Researcher: An aspartate offers its negative charge from a helix beside an exposed strand edge on our target, the bacterial crossover junction endodeoxyribonuclease RuvC. The binder is a 67-residue minibinder.

Target sequence: MSSARWLRKSFSRSREKNNDPRPEMIILGIDPGLTTTGFGGIRCVHTTPSLITCGSIKTSPREHISRRLFQIHTDINTVINSLRPDLIAVEKAFSLVRYPRAGILLGGVLGIIYLSVFNQNVPMIELTPKEIKNALAGYGGAGKLQIKSAIKRALGVTNIHSSHASDALAVALTAFYRERGRRNR

Starting binder, our first baseline: SLSERKRRKALFVNVAVAFARTRRAMAHKGMSREDAVKHVLENVDFDMTEEQKEALEERLDELERRE

Here is the predicted structure of the unmutated complex.
Amino acid sequence: MSSARWLRKSFSRSREKNNDPRPEMIILGIDPGLTTTGFGGIRCVHTTPSLITCGSIKTSPREHISRRLFQIHTDINTVINSLRPDLIAVEKAFSLVRYPRAGILLGGVLGIIYLSVFNQNVPMIELTPKEIKNALAGYGGAGKLQIKSAIKRALGVTNIHSSHASDALAVALTAFYRERGRRNR
Amino acid sequence: SLSERKRRKALFVNVAVAFARTRRAMAHKGMSREDAVKHVLENVDFDMTEEQKEALEERLDELERRE
């Protein structure tokens, strides 16, 4: 599919709102995990992000791995199809050496997420935990409470009930700050 | 407006997730529609408004009409 066809679809959506040509961007952040995968969608207008939705996808360790992956795949595709993000950011996994079986299973989760994003024709970036901490707290060693506080301030919200949803919003916000920095320079 | 577009987007996403999970519970766990909806609403970690719950029921009504 050519990039011109994609642009016409995007322009058509903006025309339906007819009186606001301001550039806006919807970013989906994903925090991968076999037991719990977090998702967080934000809407970004100029310099201001706001929360659209967030949540988690939970699977049972008592279910077969194929059913757990099916649940994640199905829910991720539902979120992507309904949110229709302009950019997806995924937290990059690093811990394969010390826990090889857990790393193999997490690799399976990442694989179905990457495939889902590709099939939906949405641009994707990967972010490391260090990049996320640097963007939100100013240094790579920031604690979870510091990150959570930064998210609440940036989105103007008082409650995020799931730590995995919070982590996914951190991923989304980091992607926004990288994109904003690129546009302004 | 910006706020109204955000609300509509949140409505659409939350209802889509709840609908997909309800269909899975009915199809794969053999739950009645009523039990599946109750199960799904008890286990989401996002707030569903009354408007969103009504939209879920409307989508389920449409599905049943196809049967």

Modeller: Every verdict on binding, like every structure, comes from a computed interface and not from measurement. The binder lays its first helix across the site, and a loop meets the strand edge.

Researcher: What does p.Lys9Ala do?

Modeller: Binder Lys9, in that helix, rests against target Ile26, Ile52 and Leu83 and hydrogen-bonds to the Leu83 backbone. Predicted binding is essentially unchanged, so the baseline stays. Alanine makes no lasting contact, but binder Lys6 now meets target Arg43, which may compensate.

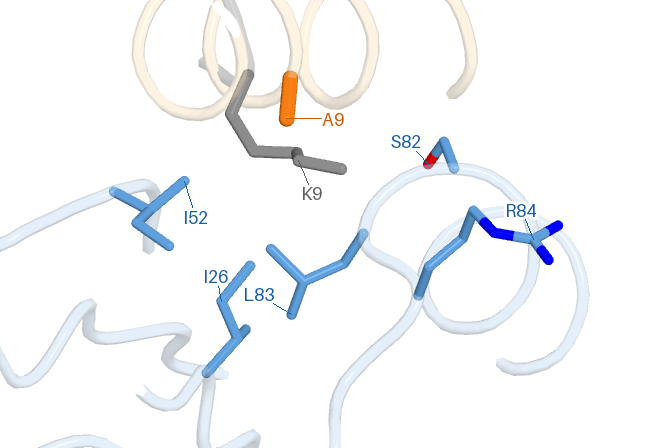
The p.Lys9Ala edit, with the old side chain gray, the new one orange, and target residues including Ile26, Ile52 and Leu83 blue. These views use one predicted model apiece and draw its polar contacts as dashes; the discussion ignores those that don't recur across predictions.

Researcher: And p.Leu2Trp/p.Val17Thr?

Modeller: At the helix's start, Leu2 contacts target Arg43 and Val45, while Val17 grazes target Thr78 and Val79. This mutant is far less likely to bind, by the model. It has no reliable placement, and neither edit can be blamed alone.

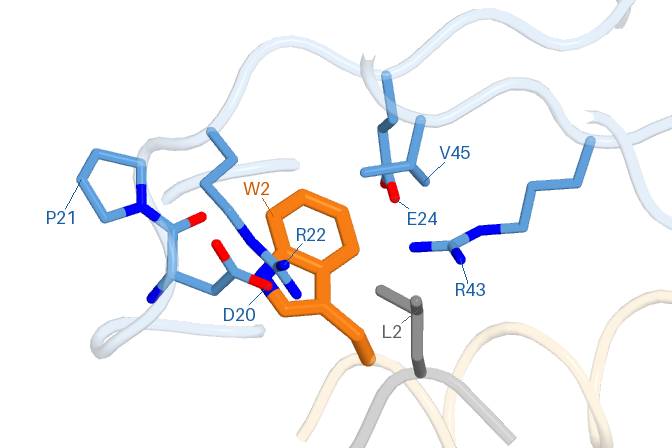
The p.Leu2Trp edit, overlaid on the baseline pose near target Arg43 and Val45.

Researcher: What about p.Arg21Val?

Modeller: Binder Arg21 forms a salt bridge with that target aspartate, Asp75, and a hydrogen bond to the backbone of target Ser56. The edit is predicted to impair binding severely. No trustworthy pose emerges, plausibly because a short, nonpolar valine can make neither interaction.

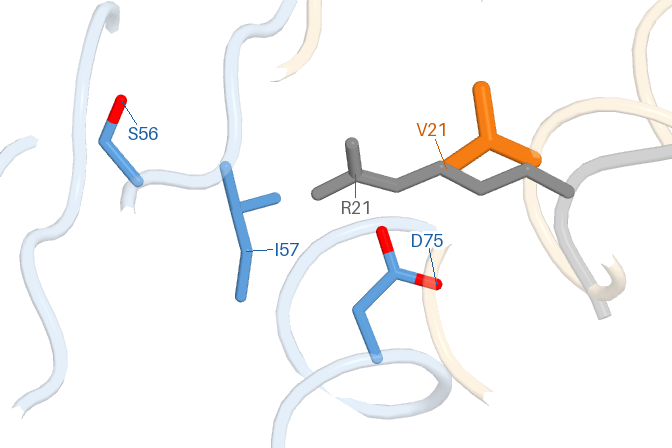
The p.Arg21Val edit beside target Ser56, Ile57 and Asp75.

Researcher: How does p.Leu2Gln fare?

Modeller: It replaces only the leucine lying against target Arg43 and Val45. Predicted binding is reduced. The pose is uncertain, but this patch may prefer a hydrocarbon to a polar amide.

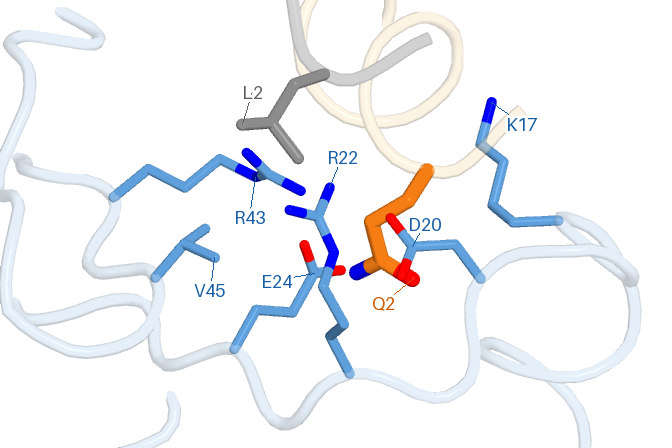
The p.Leu2Gln edit, overlaid on the baseline pose near target Arg43 and Val45.

Researcher: What happens in the loop with p.Asp45Thr?

Modeller: Binder Asp45 sits against target Gly55 and Ser56, hydrogen-bonding to the serine's side chain and backbone. The change is computed to be strongly unfavorable. The binder cannot be placed with confidence; perhaps threonine's hydroxyl is a poor substitute for the carboxylate.

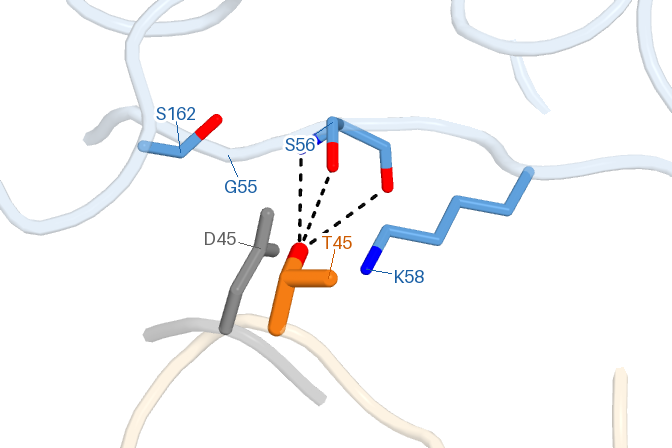
The p.Asp45Thr edit beside target Gly55, Ser56 and Ser162.

Researcher: And p.Arg5Trp?

Modeller: Early in the helix, Arg5 pairs with target Glu24 but also lies near the like-charged target Arg43. The mutant is less likely to bind, by the model. Tryptophan leans on target Ile26 and Arg43, and binder Lys9 gains a hydrogen bond to the target Ser82 backbone. That apparently fails to repay the loss of the salt bridge and of binder Asp45's bond to the target backbone.

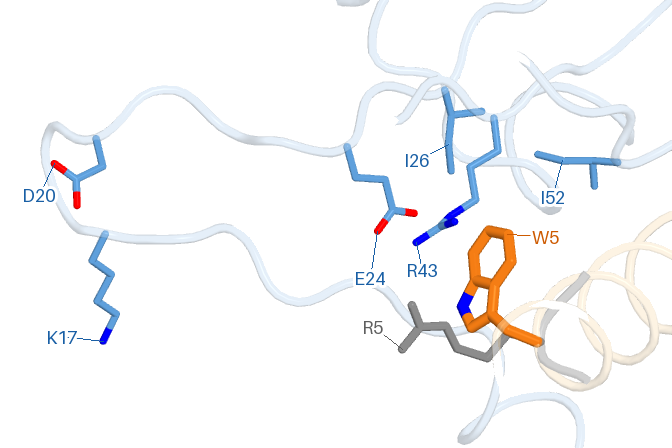
The p.Arg5Trp edit among target Glu24, Ile26 and Arg43.

Researcher: What comes of p.Phe12Gln?

Modeller: Phe12, on the binder helix, lies against target Ser82. Predicted binding is greatly improved, and this becomes the baseline. Glutamine only brushes Ser82, while binder Asp47 gains a hydrogen bond to target His161. A polar side chain may suit this spot better than a ring, though the local contacts hardly explain so large a gain.

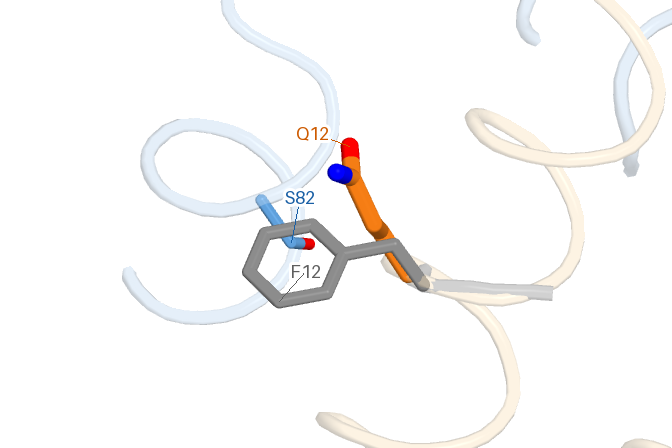
The p.Phe12Gln edit beside target Ser82.

Researcher: What about p.Val13His/p.His28Val?

Modeller: Binder Val13 nestles among target Thr53, Ser82 and Leu83, and His28, far along the helix, skims target Arg67. Together the edits are predicted to impair binding sharply, leaving no dependable pose. Histidine may crowd the valine's niche, but its effect is not isolated.

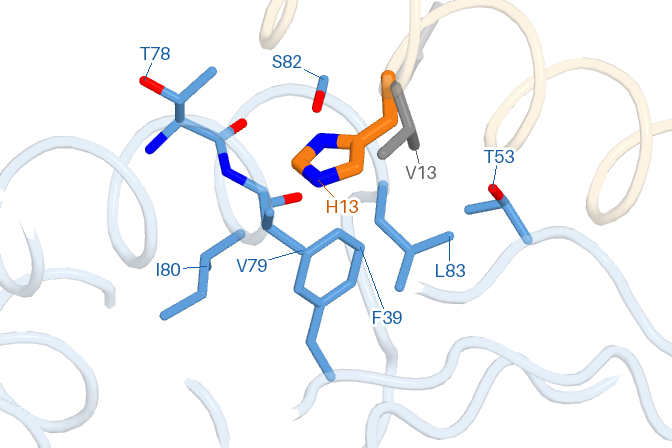
The p.Val13His edit, overlaid on the baseline pose near target Thr53, Ser82 and Leu83.

Researcher: How does p.Asp45Thr behave on this baseline?

Modeller: Here binder Asp45 also touches and hydrogen-bonds to target Ser162. Predicted binding is again much reduced. Threonine keeps the bonds to target Ser56 and meets Lys58, but gives up Gly55 and Ser162, and binder Asp47 loses its bond to target His161. Aspartate seems better at linking the strand edge to the neighboring target loop.

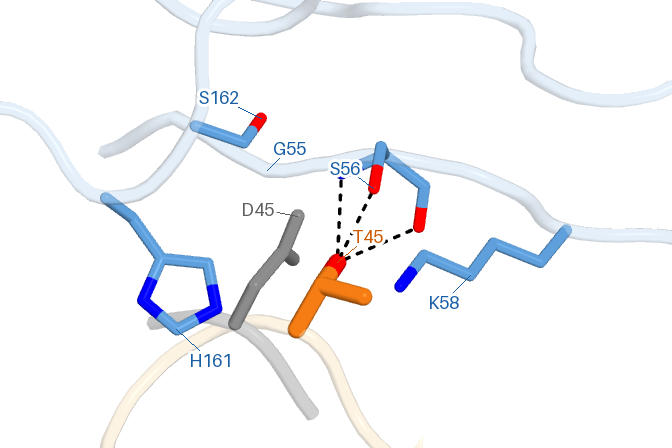
The p.Asp45Thr edit with target Ser56, Lys58, His161 and Ser162.

Researcher: And p.Gln12Tyr?

Modeller: Binder Gln12 has only glancing contact with target Ser82. Tyrosine is computed to be highly unfavorable, with no settled pose. Since phenylalanine also trails glutamine, an aromatic ring is probably unwelcome here, even with a hydroxyl.

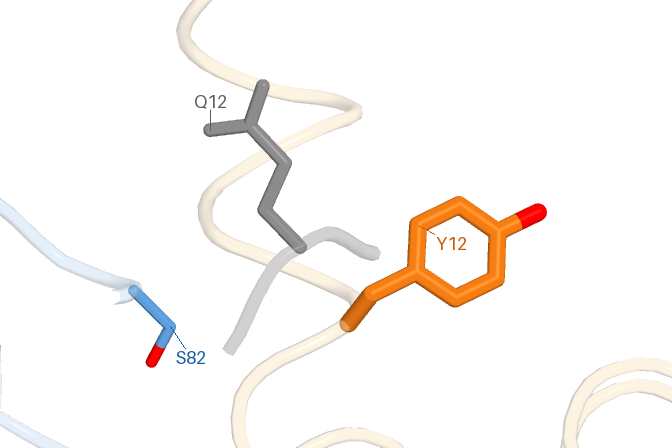
The p.Gln12Tyr edit beside target Ser82.

Researcher: What does p.Lys9Phe do?

Modeller: Binder Lys9 lies along target Ile52 and Leu83, bonding to the latter's backbone. By the model, this mutant is much less likely to bind, and its placement is unresolved. Alanine is tolerated here, so the rigid ring's bulk is a likelier cause than the missing hydrogen bond.

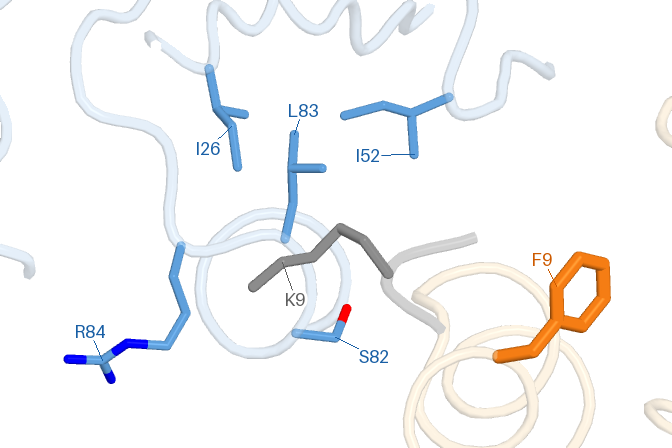
The p.Lys9Phe edit, overlaid on the baseline pose near target Ile26, Ile52 and Leu83.

Researcher: How about p.Lys6Val/p.Lys29Asp?

Modeller: Binder Lys6 touches target Leu51 and Ile52; Lys29, at the helix's far end, has no steady partner. The pair is predicted to improve binding, and both edits join the baseline. Val6 and its neighbor Arg5 now rest against target Arg43, and Asp29 forms a salt bridge with target Arg67. The charge reversal is an appealing explanation, but either edit could contribute.

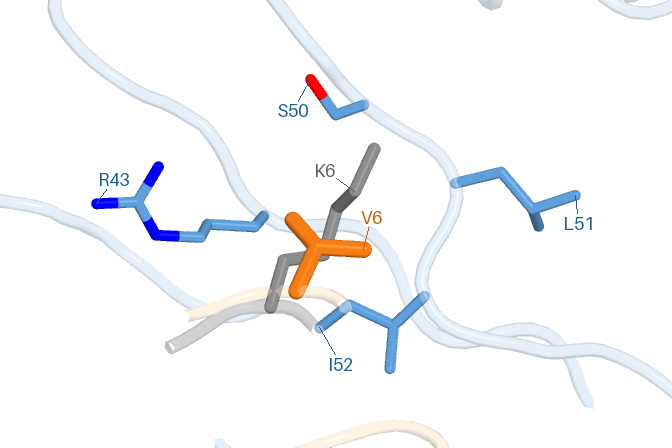
The p.Lys6Val edit among target Arg43, Leu51 and Ile52.

Researcher: And p.Val6Phe/p.Val13Leu?

Modeller: Binder Val6 contacts target Arg43, and Val13 contacts target Thr53, Ser82 and Leu83. Predicted binding is heavily reduced, without a convincing pose. Both side chains grow, so crowding at either position is possible.

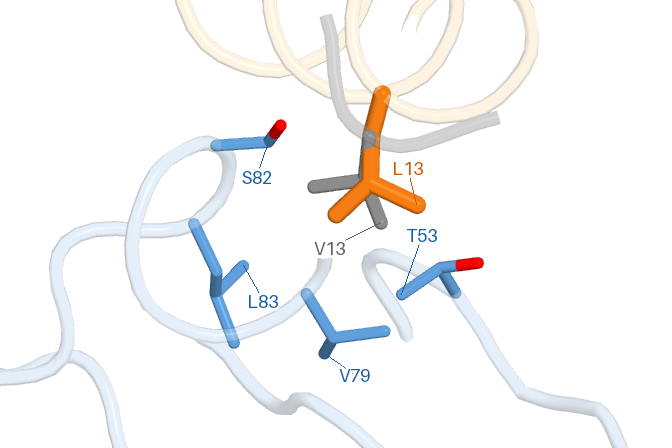
The p.Val13Leu edit among target Thr53, Val79, Ser82 and Leu83.

Researcher: What follows from p.Ala16Thr?

Modeller: In mid-helix, Ala16 just reaches target Thr78 and Ser82. The edit is computed to be unfavorable. Yet threonine sits more fully against both, and binder Gln12 gains contact and a backbone hydrogen bond at Ser82. These added contacts do not explain the decline.

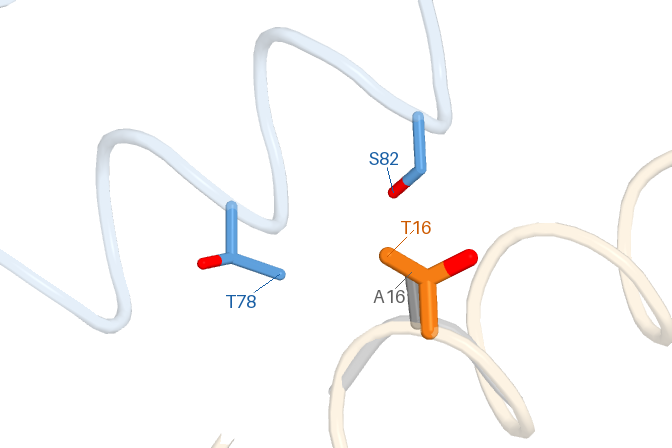
The p.Ala16Thr edit beside target Thr78 and Ser82.

Researcher: What about p.Arg21Lys/p.Arg24Tyr?

Modeller: Both binder arginines form salt bridges with target Asp75, and Arg21 also bonds to the target Ser56 backbone. The mutant is far less likely to bind, by the model. No clear pose results. Tyrosine removes a charge and lysine offers fewer hydrogen-bond donors, which may together loosen the hold on Asp75.

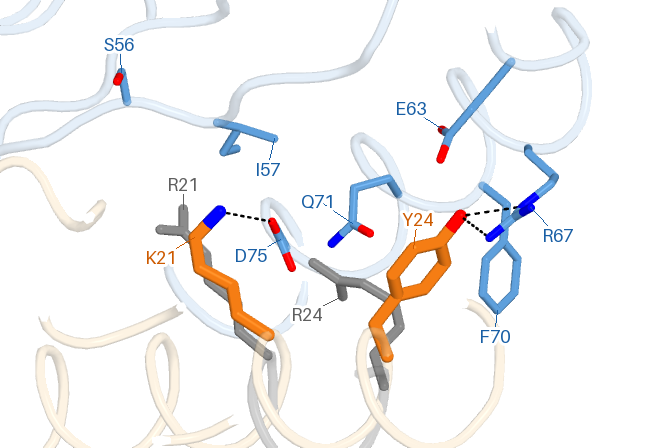
The p.Arg21Lys/p.Arg24Tyr edits with target Ser56, Phe70 and Asp75.

Researcher: And p.Ser3Leu/p.Asn14Ser?

Modeller: On the binder helix, Ser3 has no stable contact, while Asn14 hydrogen-bonds to target Thr53. The combination is predicted to impair binding. Leu3 finds no partner, and Ser14 scarcely reaches Thr53. Elsewhere the binder gains contacts with target Ile52, Thr74 and Thr78 but loses packing against His161. Serine may be too short for the hydrogen bond, though the two edits are not separated.

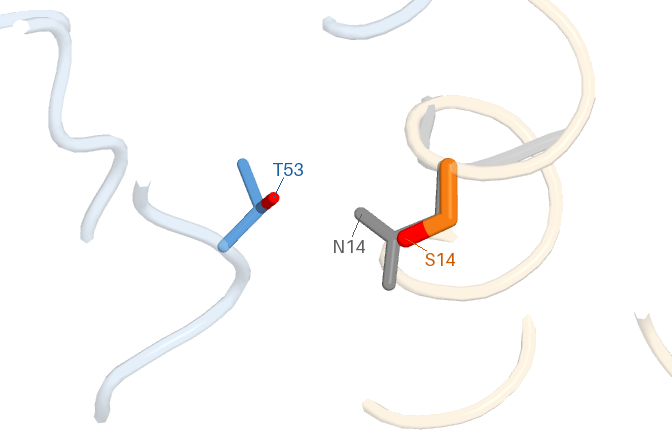
The p.Asn14Ser edit beside target Thr53.

Researcher: What does p.Val6Asn do?

Modeller: Binder Val6 leans on target Arg43. The mutant is more likely to bind, by the model, and becomes the baseline. Asparagine hydrogen-bonds to target Arg43 and Ser50, although binder Arg5 stops packing against Arg43. An amide probably matches these polar neighbors better than valine does.

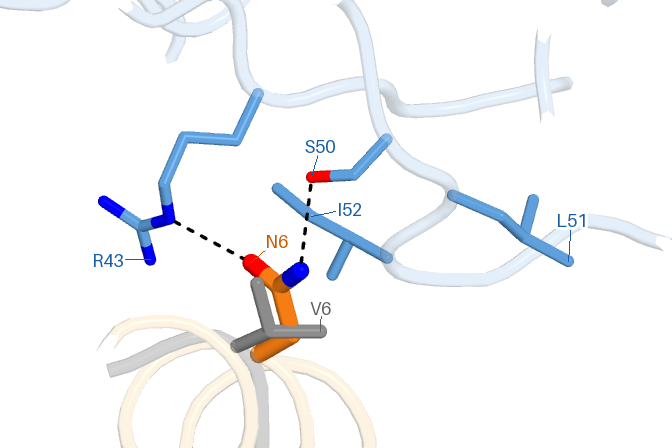
The p.Val6Asn edit near target Arg43 and Ser50.

Researcher: How does p.Leu2Glu/p.Arg21Lys fare?

Modeller: Binder Leu2 touches target Arg43, and Arg21 spans target Asp75 and the Ser56 backbone. Predicted binding is reduced. Glu2 hydrogen-bonds to target Ser50, while Lys21 keeps the salt bridge but loses the backbone bond. Binder Arg24 gains contact with target Gln71, binder His28 leaves target Phe70, and binder Asp29 nears the like-charged target Glu63. Lysine may do only part of arginine's job, but losing the leucine could also matter.

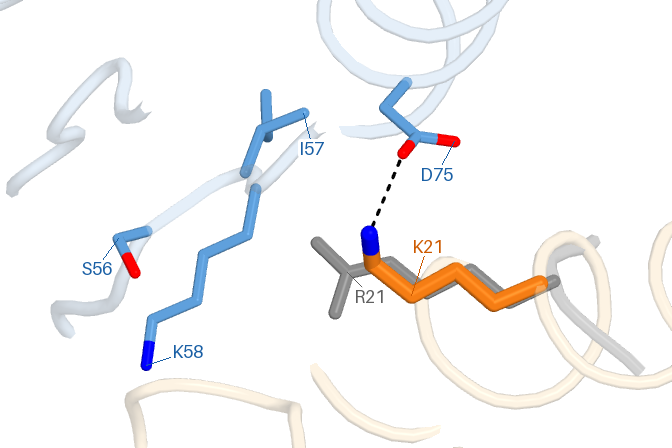
The p.Arg21Lys edit near target Ser56 and Asp75.

Researcher: Which design ranks highest overall?

Modeller: The one carrying p.Lys6Asn/p.Phe12Gln/p.Lys29Asp, whose predicted binding is greatly improved over the start, with a confidently modelled interface.

Its sequence: SLSERNRRKALQVNVAVAFARTRRAMAHDGMSREDAVKHVLENVDFDMTEEQKEALEERLDELERRE

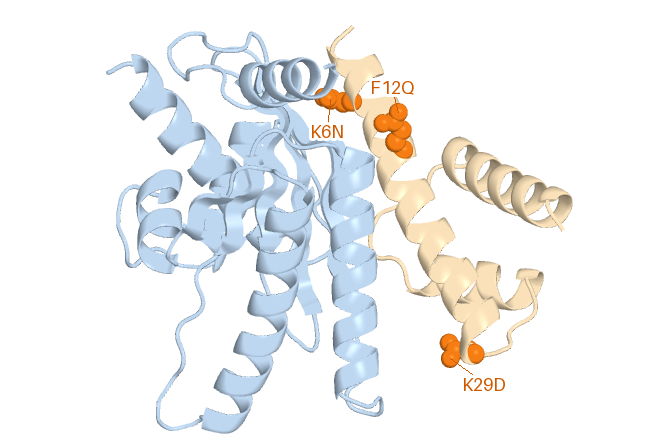
The whole final complex, with the target pale blue, the binder pale orange, and side chains that differ from the start as orange spheres.

Researcher: So what does this target want from a binder?

Modeller: The predictions favor arginines at binder positions 21 and 24 facing target Asp75, with the first also reaching the Ser56 backbone, and an aspartate at binder position 45 linking target Ser56 and Ser162. Along the helix they favor leucine at 2, arginine at 5 for target Glu24, asparagine at 6 for target Arg43 and Ser50, glutamine at 12 and a small alanine at 16. With support only from paired edits, they also favor a compact valine at 13, asparagine at 14 for target Thr53, and aspartate at 29 for target Arg67.

They argue against aromatic rings at binder positions 5, 9 and 12, valine at 21, threonine at 16 or 45, and probably extra bulk at 13. Well-placed charges and hydrogen bonds appear to serve this surface better than larger side chains do.